# Nanobody variants against an opioid growth factor receptor-related protein

The target is an opioid growth factor receptor-related protein from Gammaproteobacteria.

Target sequence: HFWLEHDHKYIQVLFPIDEGTKFNQHAPLVTQADREAFANSEELRIAHLKVLDLLLDFWGLQRDGCEISSLLELSPANHVWLKSHDHNQLRLTRAIRSLYLLGNEQIAANLCDFLVAAARETGMVSDKTVEYWRNALKG

Starting nanobody, numbered sequentially along the chain: EVQLVESGGGLVQAGGSLRLSCAASGSESDIIFVGWYRQAPGKQRVVVASIIGDVFKQYSNSVKGRFTISRDNAKNTVYLQMNSLKPEDTAVYYCWLPEPREQPYWGQGTQVTVSS

In silico complex, binder last:
């Protein structure tokens, strides 16, 4: 739960997207050349999925191929993002966007679908967060 | 528990080169991600380069084309080759790796000073 709450630059390095901020001019940004390189390289896409698997464990989730699941009961104790206000909800949005941009579209969609279904089942996540998750797949 | 030790810093004239090393020990699992950060006097730590596996390398715009990150898995060591050094590269350089459940691991840092 820990340093992901306190080091905003961490998630930006692990899951780069096509937007930057004024406050981190040194963050890597995804270019069209990066998107093409990932589309053409299974090795790059697999490396990015290894990063995802590291964070999925922290988020109480797992991946098998393209499928996202939870081995544990959906709860705030097992899933830090099942709350009204948690920075991990925006970090999940960024992960979805980065995976989508960098050639893992089906996994990005499946992660989004799992999160939306969990939000509907538990009622613990705001509609605004669900909107952010869905919008990460657009573009 | 992972310990990180940076080395290879020093004083160099503009246009020169240095190679930094980050040796990791005590890993419980394969180290998938390593980043290099730097902190200039009075500034925040900022990312310089990162590597995932052997192949996914990222660089800040300020160092692209001049710096190269690489790793030697047999030695559990990540390198930062710094060429065409400029005075604005003067900073303490840290290697860093994520630990999602605890504080990220940081090395103690190695000073790089580039004189004009």
């Amino acid at each position: 739960h820990f340093w992901l709450e306190h080091d905003h630059k961490y998630i930006q390095v692990l899951f780069p997207i096509d937007e930057g901020t004024k406050f981190n001019q040194h963050a890597p940004l995804v270019t069209q050349a990066d998107r093409e390189a990932f589309a053409n390289s299974e090795e790059l896409r697999i490396a990015h999925l290894k990063v995802l698997d590291l964070l999925l464990d922290f988020w109480g989730l797992q991946r098998d191929g393209c499928e996202i699941s939870s081995l544990l009961e959906l709860s705030p104790a097992n899933h830090v993002w099942l709350k009204s206000h948690d920075h991990n909800q925006l970090r999940l949005t960024r992960a979805i966007r980065s995976l989508y941009l960098l050639g893992n579209e089906q996994i990005a969609a499946n992660l989004c679908d799992f999160l939306v279904a969990a939000a509907r089942e538990t009622g613990m996540v705001s509609d605004k967060t669900v909107e952010y998750w869905r919008n990460a797949l657009k573009g | 528990e992972v310990q990180l030790v940076e080395s290879g810093g020093g004083l160099v004239q503009a246009g020169g080169s240095l190679r930094l090393s980050c040796a990791a020990s005590g890993s419980e699992s394969d180290i998938i991600f390593v980043g290099w950060y730097r902190q200039a006097p009075g500034k925040q730590r900022v990312v310089v380069a990162s590597i995932i596996g052997d192949v996914f390398k990222q660089y800040s715009n300020s160092v692209k084309g001049r710096f190269t990150i690489s790793r030697d898995n047999a030695k559990n060591t990540v390198y930062l080759q710094m060429n065409s050094l400029k005075p604005e590269d003067t900073a303490v350089y840290y290697c860093w790796l994520p630990e999602p459940r605890e504080q990220p691991y940081w090395g103690q840092g190695t000073q790089v000073t580039v004189s004009s």

Every structure and binding verdict here comes from computation, not experiment.

## 1. P100E+R101N

In the binder's CDR3, P100 rests against target L54 and F58, while R101 touches F58 and forms a salt bridge and backbone hydrogen bond with target D57. Would P100E+R101N help or hurt the interaction?

Hurt, by prediction. The variant cannot be placed reliably. Putting an acid beside hydrophobic residues and removing D57's positive partner could each contribute.

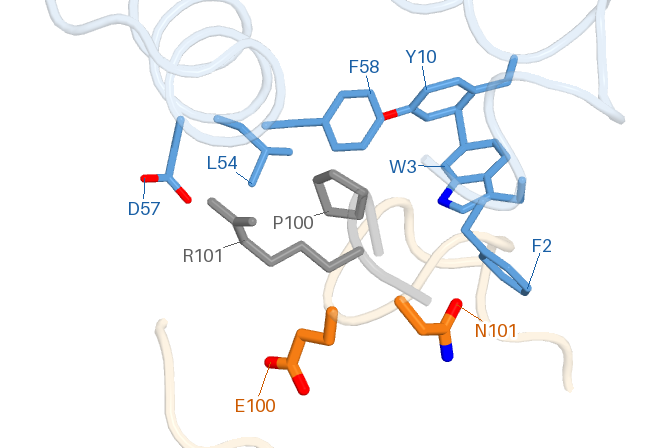
P100E+R101N is laid onto the earlier pose near target L54, D57 and F58, with old side chains gray, new ones orange and target residues blue. Only one of the repeated predictions is pictured each time, with dashes for its possible hydrogen bonds; the text follows the consensus of the predictions, so the two can differ.

## 2. E28I

Binder E28, in CDR1, has no consistent contact with the target. Is E28I a weaker or stronger partner?

Apparently neither, as modelled. Isoleucine finds no lasting contact either, which probably explains the indifference, although binder Q103 now touches target W3. The starting design stays.

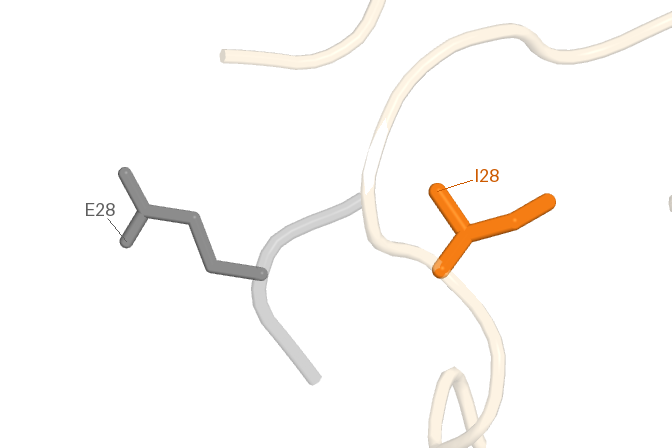
E28I is shown with the old binder laid onto the new pose and no target residue close enough to draw.

## 3. F33L

Binder F33, also in CDR1, lies against target V13 and L14. Should F33L count as a gain in binding?

No, predicted binding is about level. Leucine keeps L14 and gives up V13, suggesting that the ring is dispensable. The replacement is not kept.

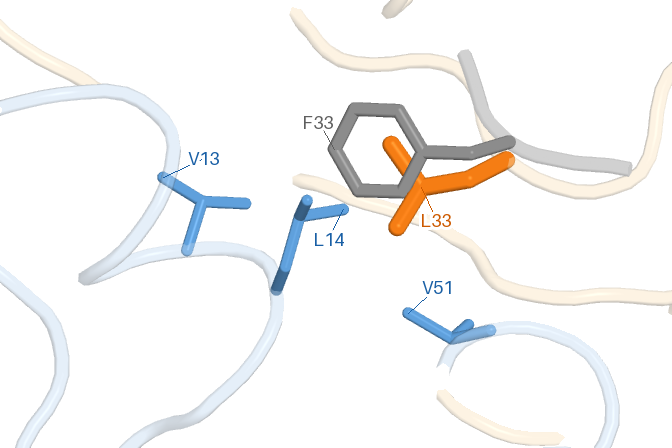
F33L is shown with target V13, L14 and V51.

## 4. F33V

Would F33V, with a shorter, branched side chain facing target V13 and L14, help or hurt?

Help, the prediction says. Valine also keeps only L14, but binder W96 now reaches V13. Perhaps valine leaves room that phenylalanine and leucine do not. This becomes the best design so far.

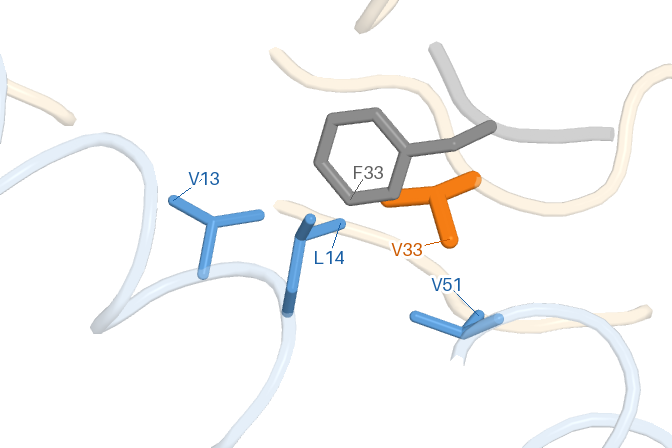
F33V is shown with target V13, L14 and V51.

## 5. I32L+E99Y+R101S

Binder I32 in CDR1 leans on target K50, E99 in CDR3 grazes target Y10, and R101 pairs with target D57. Is I32L+E99Y+R101S a weaker or stronger partner?

Weaker, it appears in the model, and no dependable pose emerges. Serine cannot form the salt bridge, but any of these replacements might be responsible.

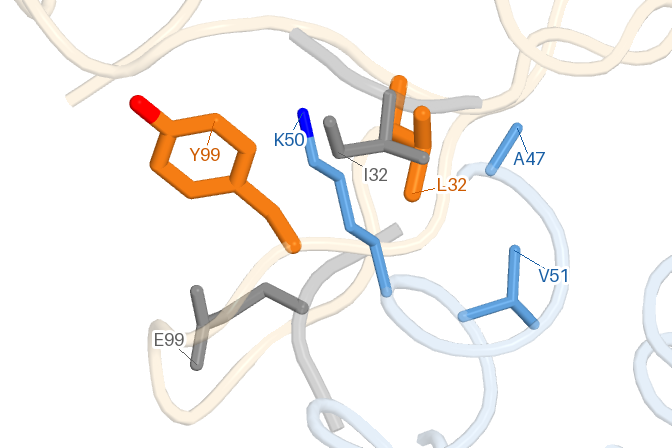
I32L+E99Y is shown with target A47, K50 and V51.

## 6. I52L

Binder I52, in CDR2, touches A47 on a target helix. Does I52L gain binding?

No, it is predicted to lose binding. Leucine still touches A47, while the distant binder R101 loses target F58. These contacts do not clearly explain the decline. F33V alone remains the best design so far.

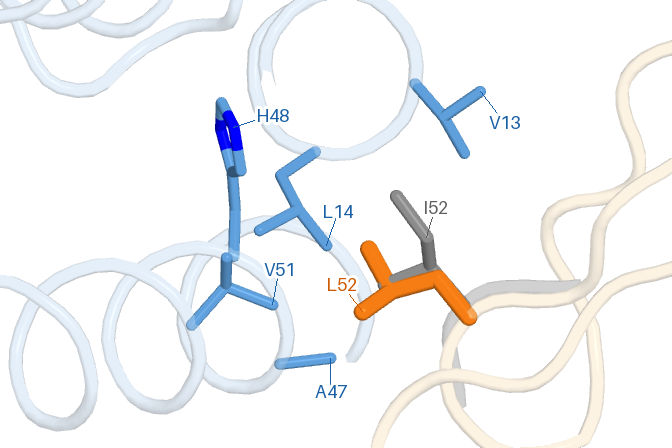
I52L is shown with target V13, L14, A47, H48 and V51.

## 7. I32L+G53V+P104I

Binder I32 meets target K50, G53 in CDR2 brushes target A47, and P104 in CDR3 has no steady partner at this stage. Would I32L+G53V+P104I help or hurt?

Hurt, as computed, leaving the pose uncertain. A side chain in place of glycine might crowd the helix or strain the loop, though that replacement is not isolated.

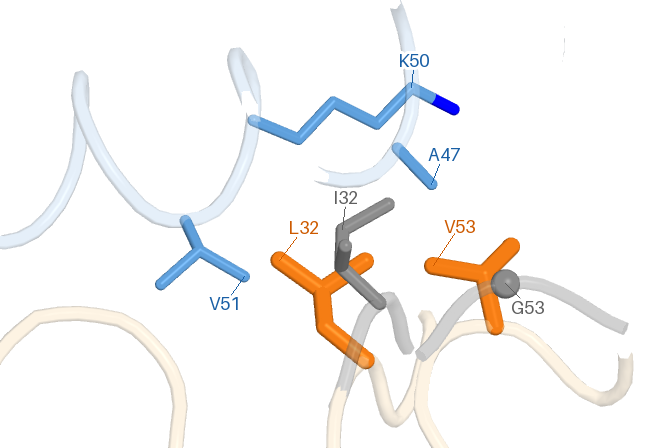
I32L+G53V is shown with target A47, K50 and V51.

## 8. I32R+G53D+P100V

Binder I32 and G53 again face target K50 and A47, and binder P100 nestles against target L54, L55 and F58. Is I32R+G53D+P100V a weaker or stronger partner?

Much weaker, by prediction, with no trustworthy placement. Arginine may repel K50, aspartate may fit poorly beside A47, and losing proline may loosen CDR3. The variant is set aside.

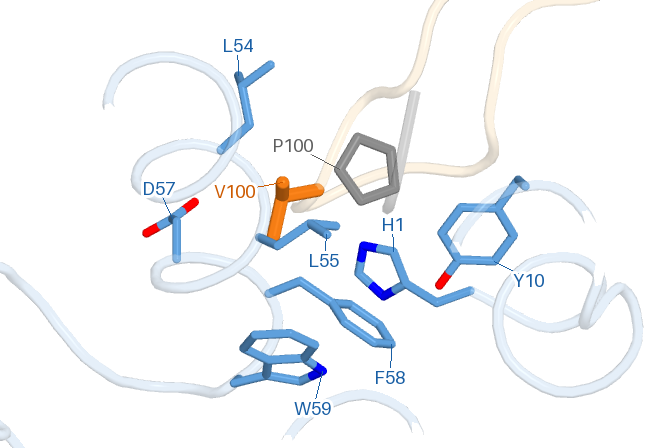
P100V is shown with target Y10, L54, L55, D57 and F58.

## 9. F56W+P98L+P104W

Binder F56, in CDR2, sits among target P16, F38 and L44. In CDR3, P98 touches target Y10, while P104 has no regular contact. Should F56W+P98L+P104W be considered a gain-of-binding variant?

Yes, it gains predicted binding. The pose shifts, and W56 keeps the old partners while adding target H48 and L102. L98 meets target L54, W104 covers Y10, and binder E102 reaches target F58. Meanwhile binder W96 leaves Y10, and P100 leaves L55 and F58.

The larger side chains probably fill hydrophobic surface more completely, although the credit cannot be divided. All are carried forward alongside F33V.

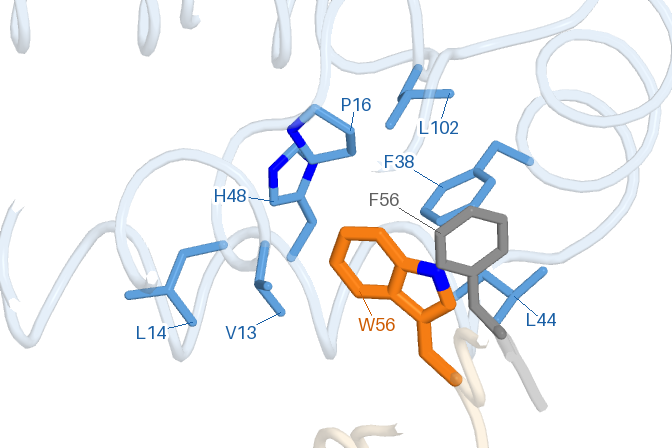
F56W is shown with target P16, F38, L44, H48 and L102.

## 10. I52L+E99L

Binder I52 now touches target A47 and V51, and binder E99 has no stable contact. Would I52L+E99L help or hurt?

Help, according to the model. L52 trades A47 for target L14 while keeping V51, and L99 just brushes target L54. Binder Q58 gains packing with target V13, and R101 regains its salt bridge to D57. Binder R45 loses a backbone hydrogen bond to target K9, and W106 leaves target F2.

I52L alone was unfavorable earlier, so either the shifted pose suits leucine or E99L outweighs its cost. Both join the best design so far.

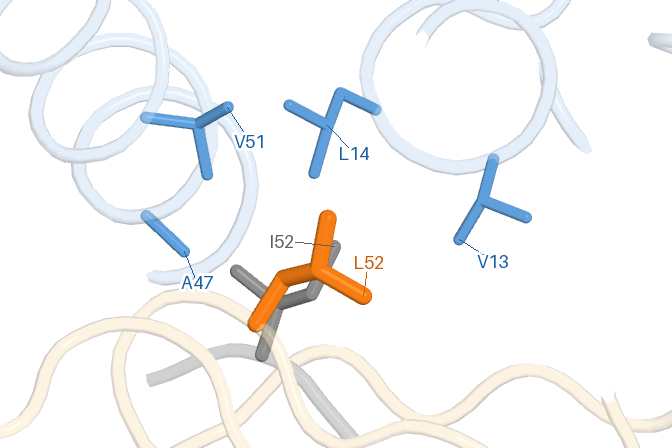
I52L is shown with target V13, L14, A47 and V51.

## 11. W104S

Binder W104 now lies against target L4 and Y10. Is W104S a weaker or stronger partner?

Far weaker, the computation suggests. Serine touches target W3 instead, and the pose moves. Binder W96 returns to Y10, but L52 loses target L14, W56 loses H48, and Q58 loses its packing with V13. This lone replacement suggests that the large ring helps position the whole binder. W104 stays.

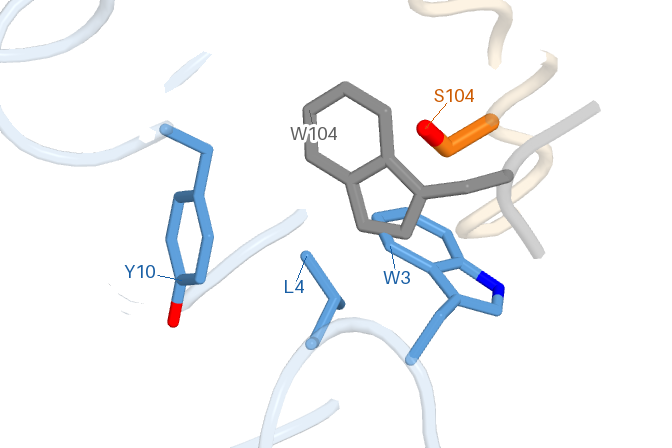
W104S is shown with target W3, L4 and Y10.

## 12. W56F+W104S

Binder W56 contacts target P16, F38, L44, H48 and L102, while W104 covers target L4 and Y10. Does W56F+W104S gain binding?

No, the predicted loss is large. In a shifted pose, F56 touches only target D34 and F38, and S104 scarcely reaches W3. Binder L52 leaves L14 and V51. Since W104S is very costly alone, the share due to W56F is unclear. Neither is adopted.

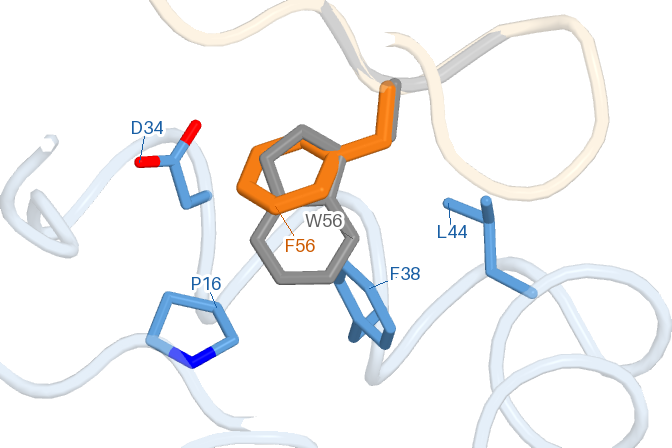
W56F is shown near target P16, D34, F38 and L44, with the old binder laid onto the new pose.

## 13. I32L

Binder I32 still rests on target K50. Would I32L alone, which only moves a branch in the side chain, help or hurt?

Hurt, and by a wide predicted margin. Leucine keeps K50, yet the binder shifts. Its L98 gains target L14, while L52 loses L14 and V51, and W56 loses H48. The local contact does not explain this, but isoleucine's branch near the backbone may brace CDR1. I32 stays.

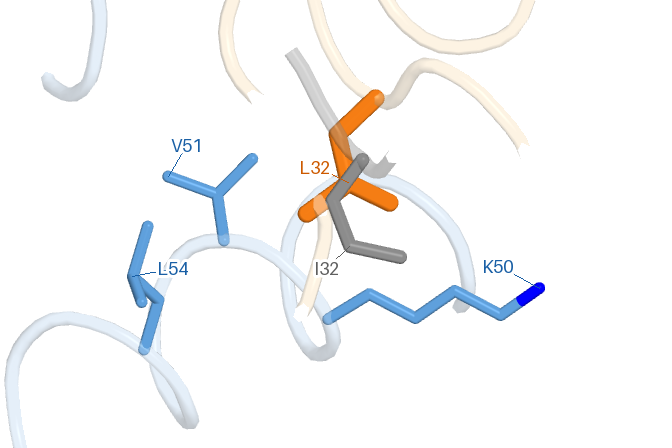
I32L is shown with target K50, V51 and L54.

## 14. W56F+Q58M

Binder W56 occupies the patch around target F38. Nearby in CDR2, Q58 touches target V13 and hydrogen-bonds to its backbone. Is W56F+Q58M a weaker or stronger partner?

Considerably weaker, as modelled. The pose changes, with F56 meeting target D34, F38 and L44, and M58 meeting P16 and P28. Methionine cannot reproduce glutamine's hydrogen bond, and the smaller ring no longer reaches H48 or L102. Either loss could matter, and the variant is dropped.

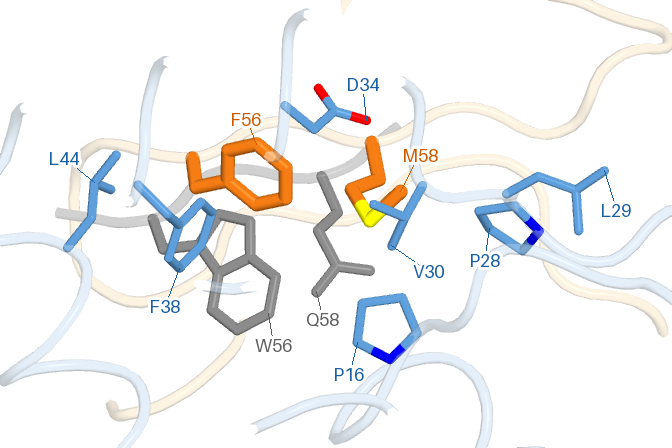
W56F+Q58M is shown with target P16, P28, D34, F38 and L44.

## 15. I32L+W56F

Binder I32 touches target K50, and W56 spans the patch from target P16 to L102. Should I32L+W56F count as a gain in binding?

No, predicted binding falls sharply. L32 retains K50, but F56 holds only target D34 and F38. As the pose shifts, binder L52 slides from L14 and V51 to F38, A47 and H48. I32L alone could account for a large loss. The best design so far is unchanged.

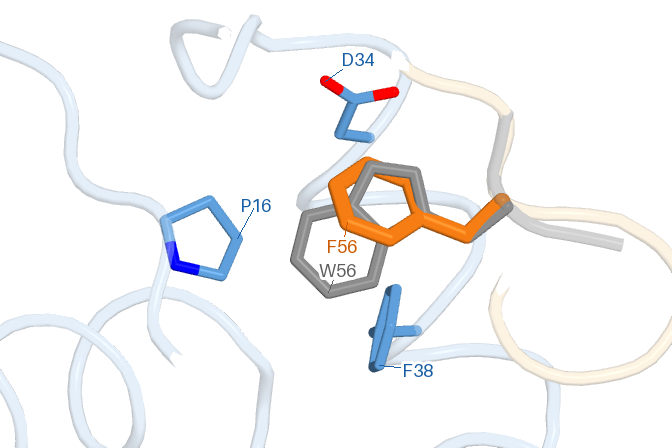
W56F is shown near target P16, D34 and F38, with the old binder laid onto the new pose.

## 16. I32L+W56F+Q58M

Binder I32 meets target K50, W56 sits by target F38, and Q58 bonds to the backbone of target V13. Would I32L+W56F+Q58M help or hurt?

Hurt greatly, by prediction. In the altered pose, L32 keeps K50, F56 touches target D34, F38 and L44, and M58 touches P16, P28 and L29. Binder P100 loses target L54, and R101 loses its salt bridge. The new hydrophobic contacts apparently cannot make up for those lost.

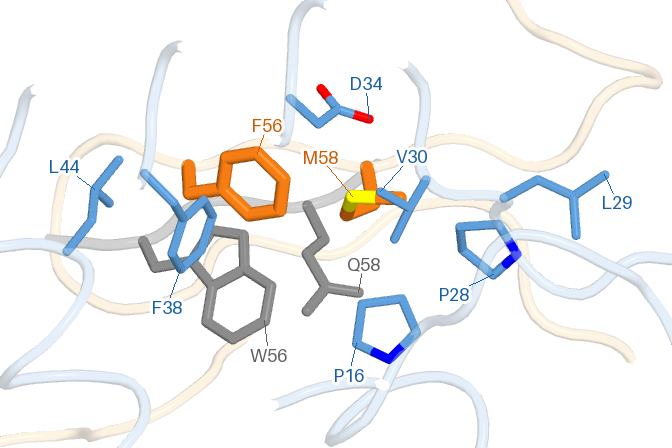
W56F+Q58M is shown with target P16, P28, L29, D34, F38 and L44.

## What this target wants from a binder

The best design overall comes from variant 10 and carries F33V+I52L+F56W+P98L+E99L+P104W. Its predicted binding is far better than the starting design's, with moderate confidence in the interface.

Final sequence: EVQLVESGGGLVQAGGSLRLSCAASGSESDIIVVGWYRQAPGKQRVVVASILGDVWKQYSNSVKGRFTISRDNAKNTVYLQMNSLKPEDTAVYYCWLLLPREQWYWGQGTQVTVSS

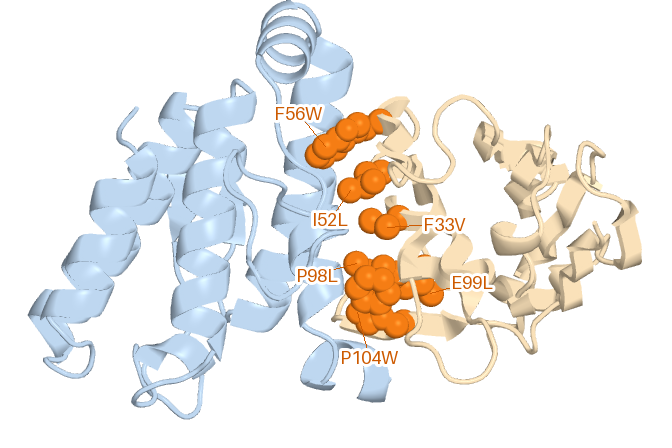
The final complex shows the target in pale blue, the binder in pale orange and side chains that differ from the start as orange spheres.

The predictions favor large aromatic side chains at binder positions 104, against target L4 and Y10, and 56, in the patch around target F38 and H48. The evidence is firmer for W104, since position 56 is never changed alone. Between them, aliphatic residues suit the hydrophobic surface: binder V33 on target L14, L52 on L14 and V51, and L98 and P100 on L54. The leucines at 52 and 99 are supported only together, in this setting.

The favored design also keeps binder I32 against target K50 and Q58 bonded to the backbone of target V13. Its salt bridges join binder R101, D54 and R45 to target D57, K50 and D7, respectively.

The predictions argue against serine at binder position 104 and even the conservative leucine at 32. More tentatively, because these changes come only in combinations, they discourage shrinking W56 or replacing G53, Q58, P100 or R101.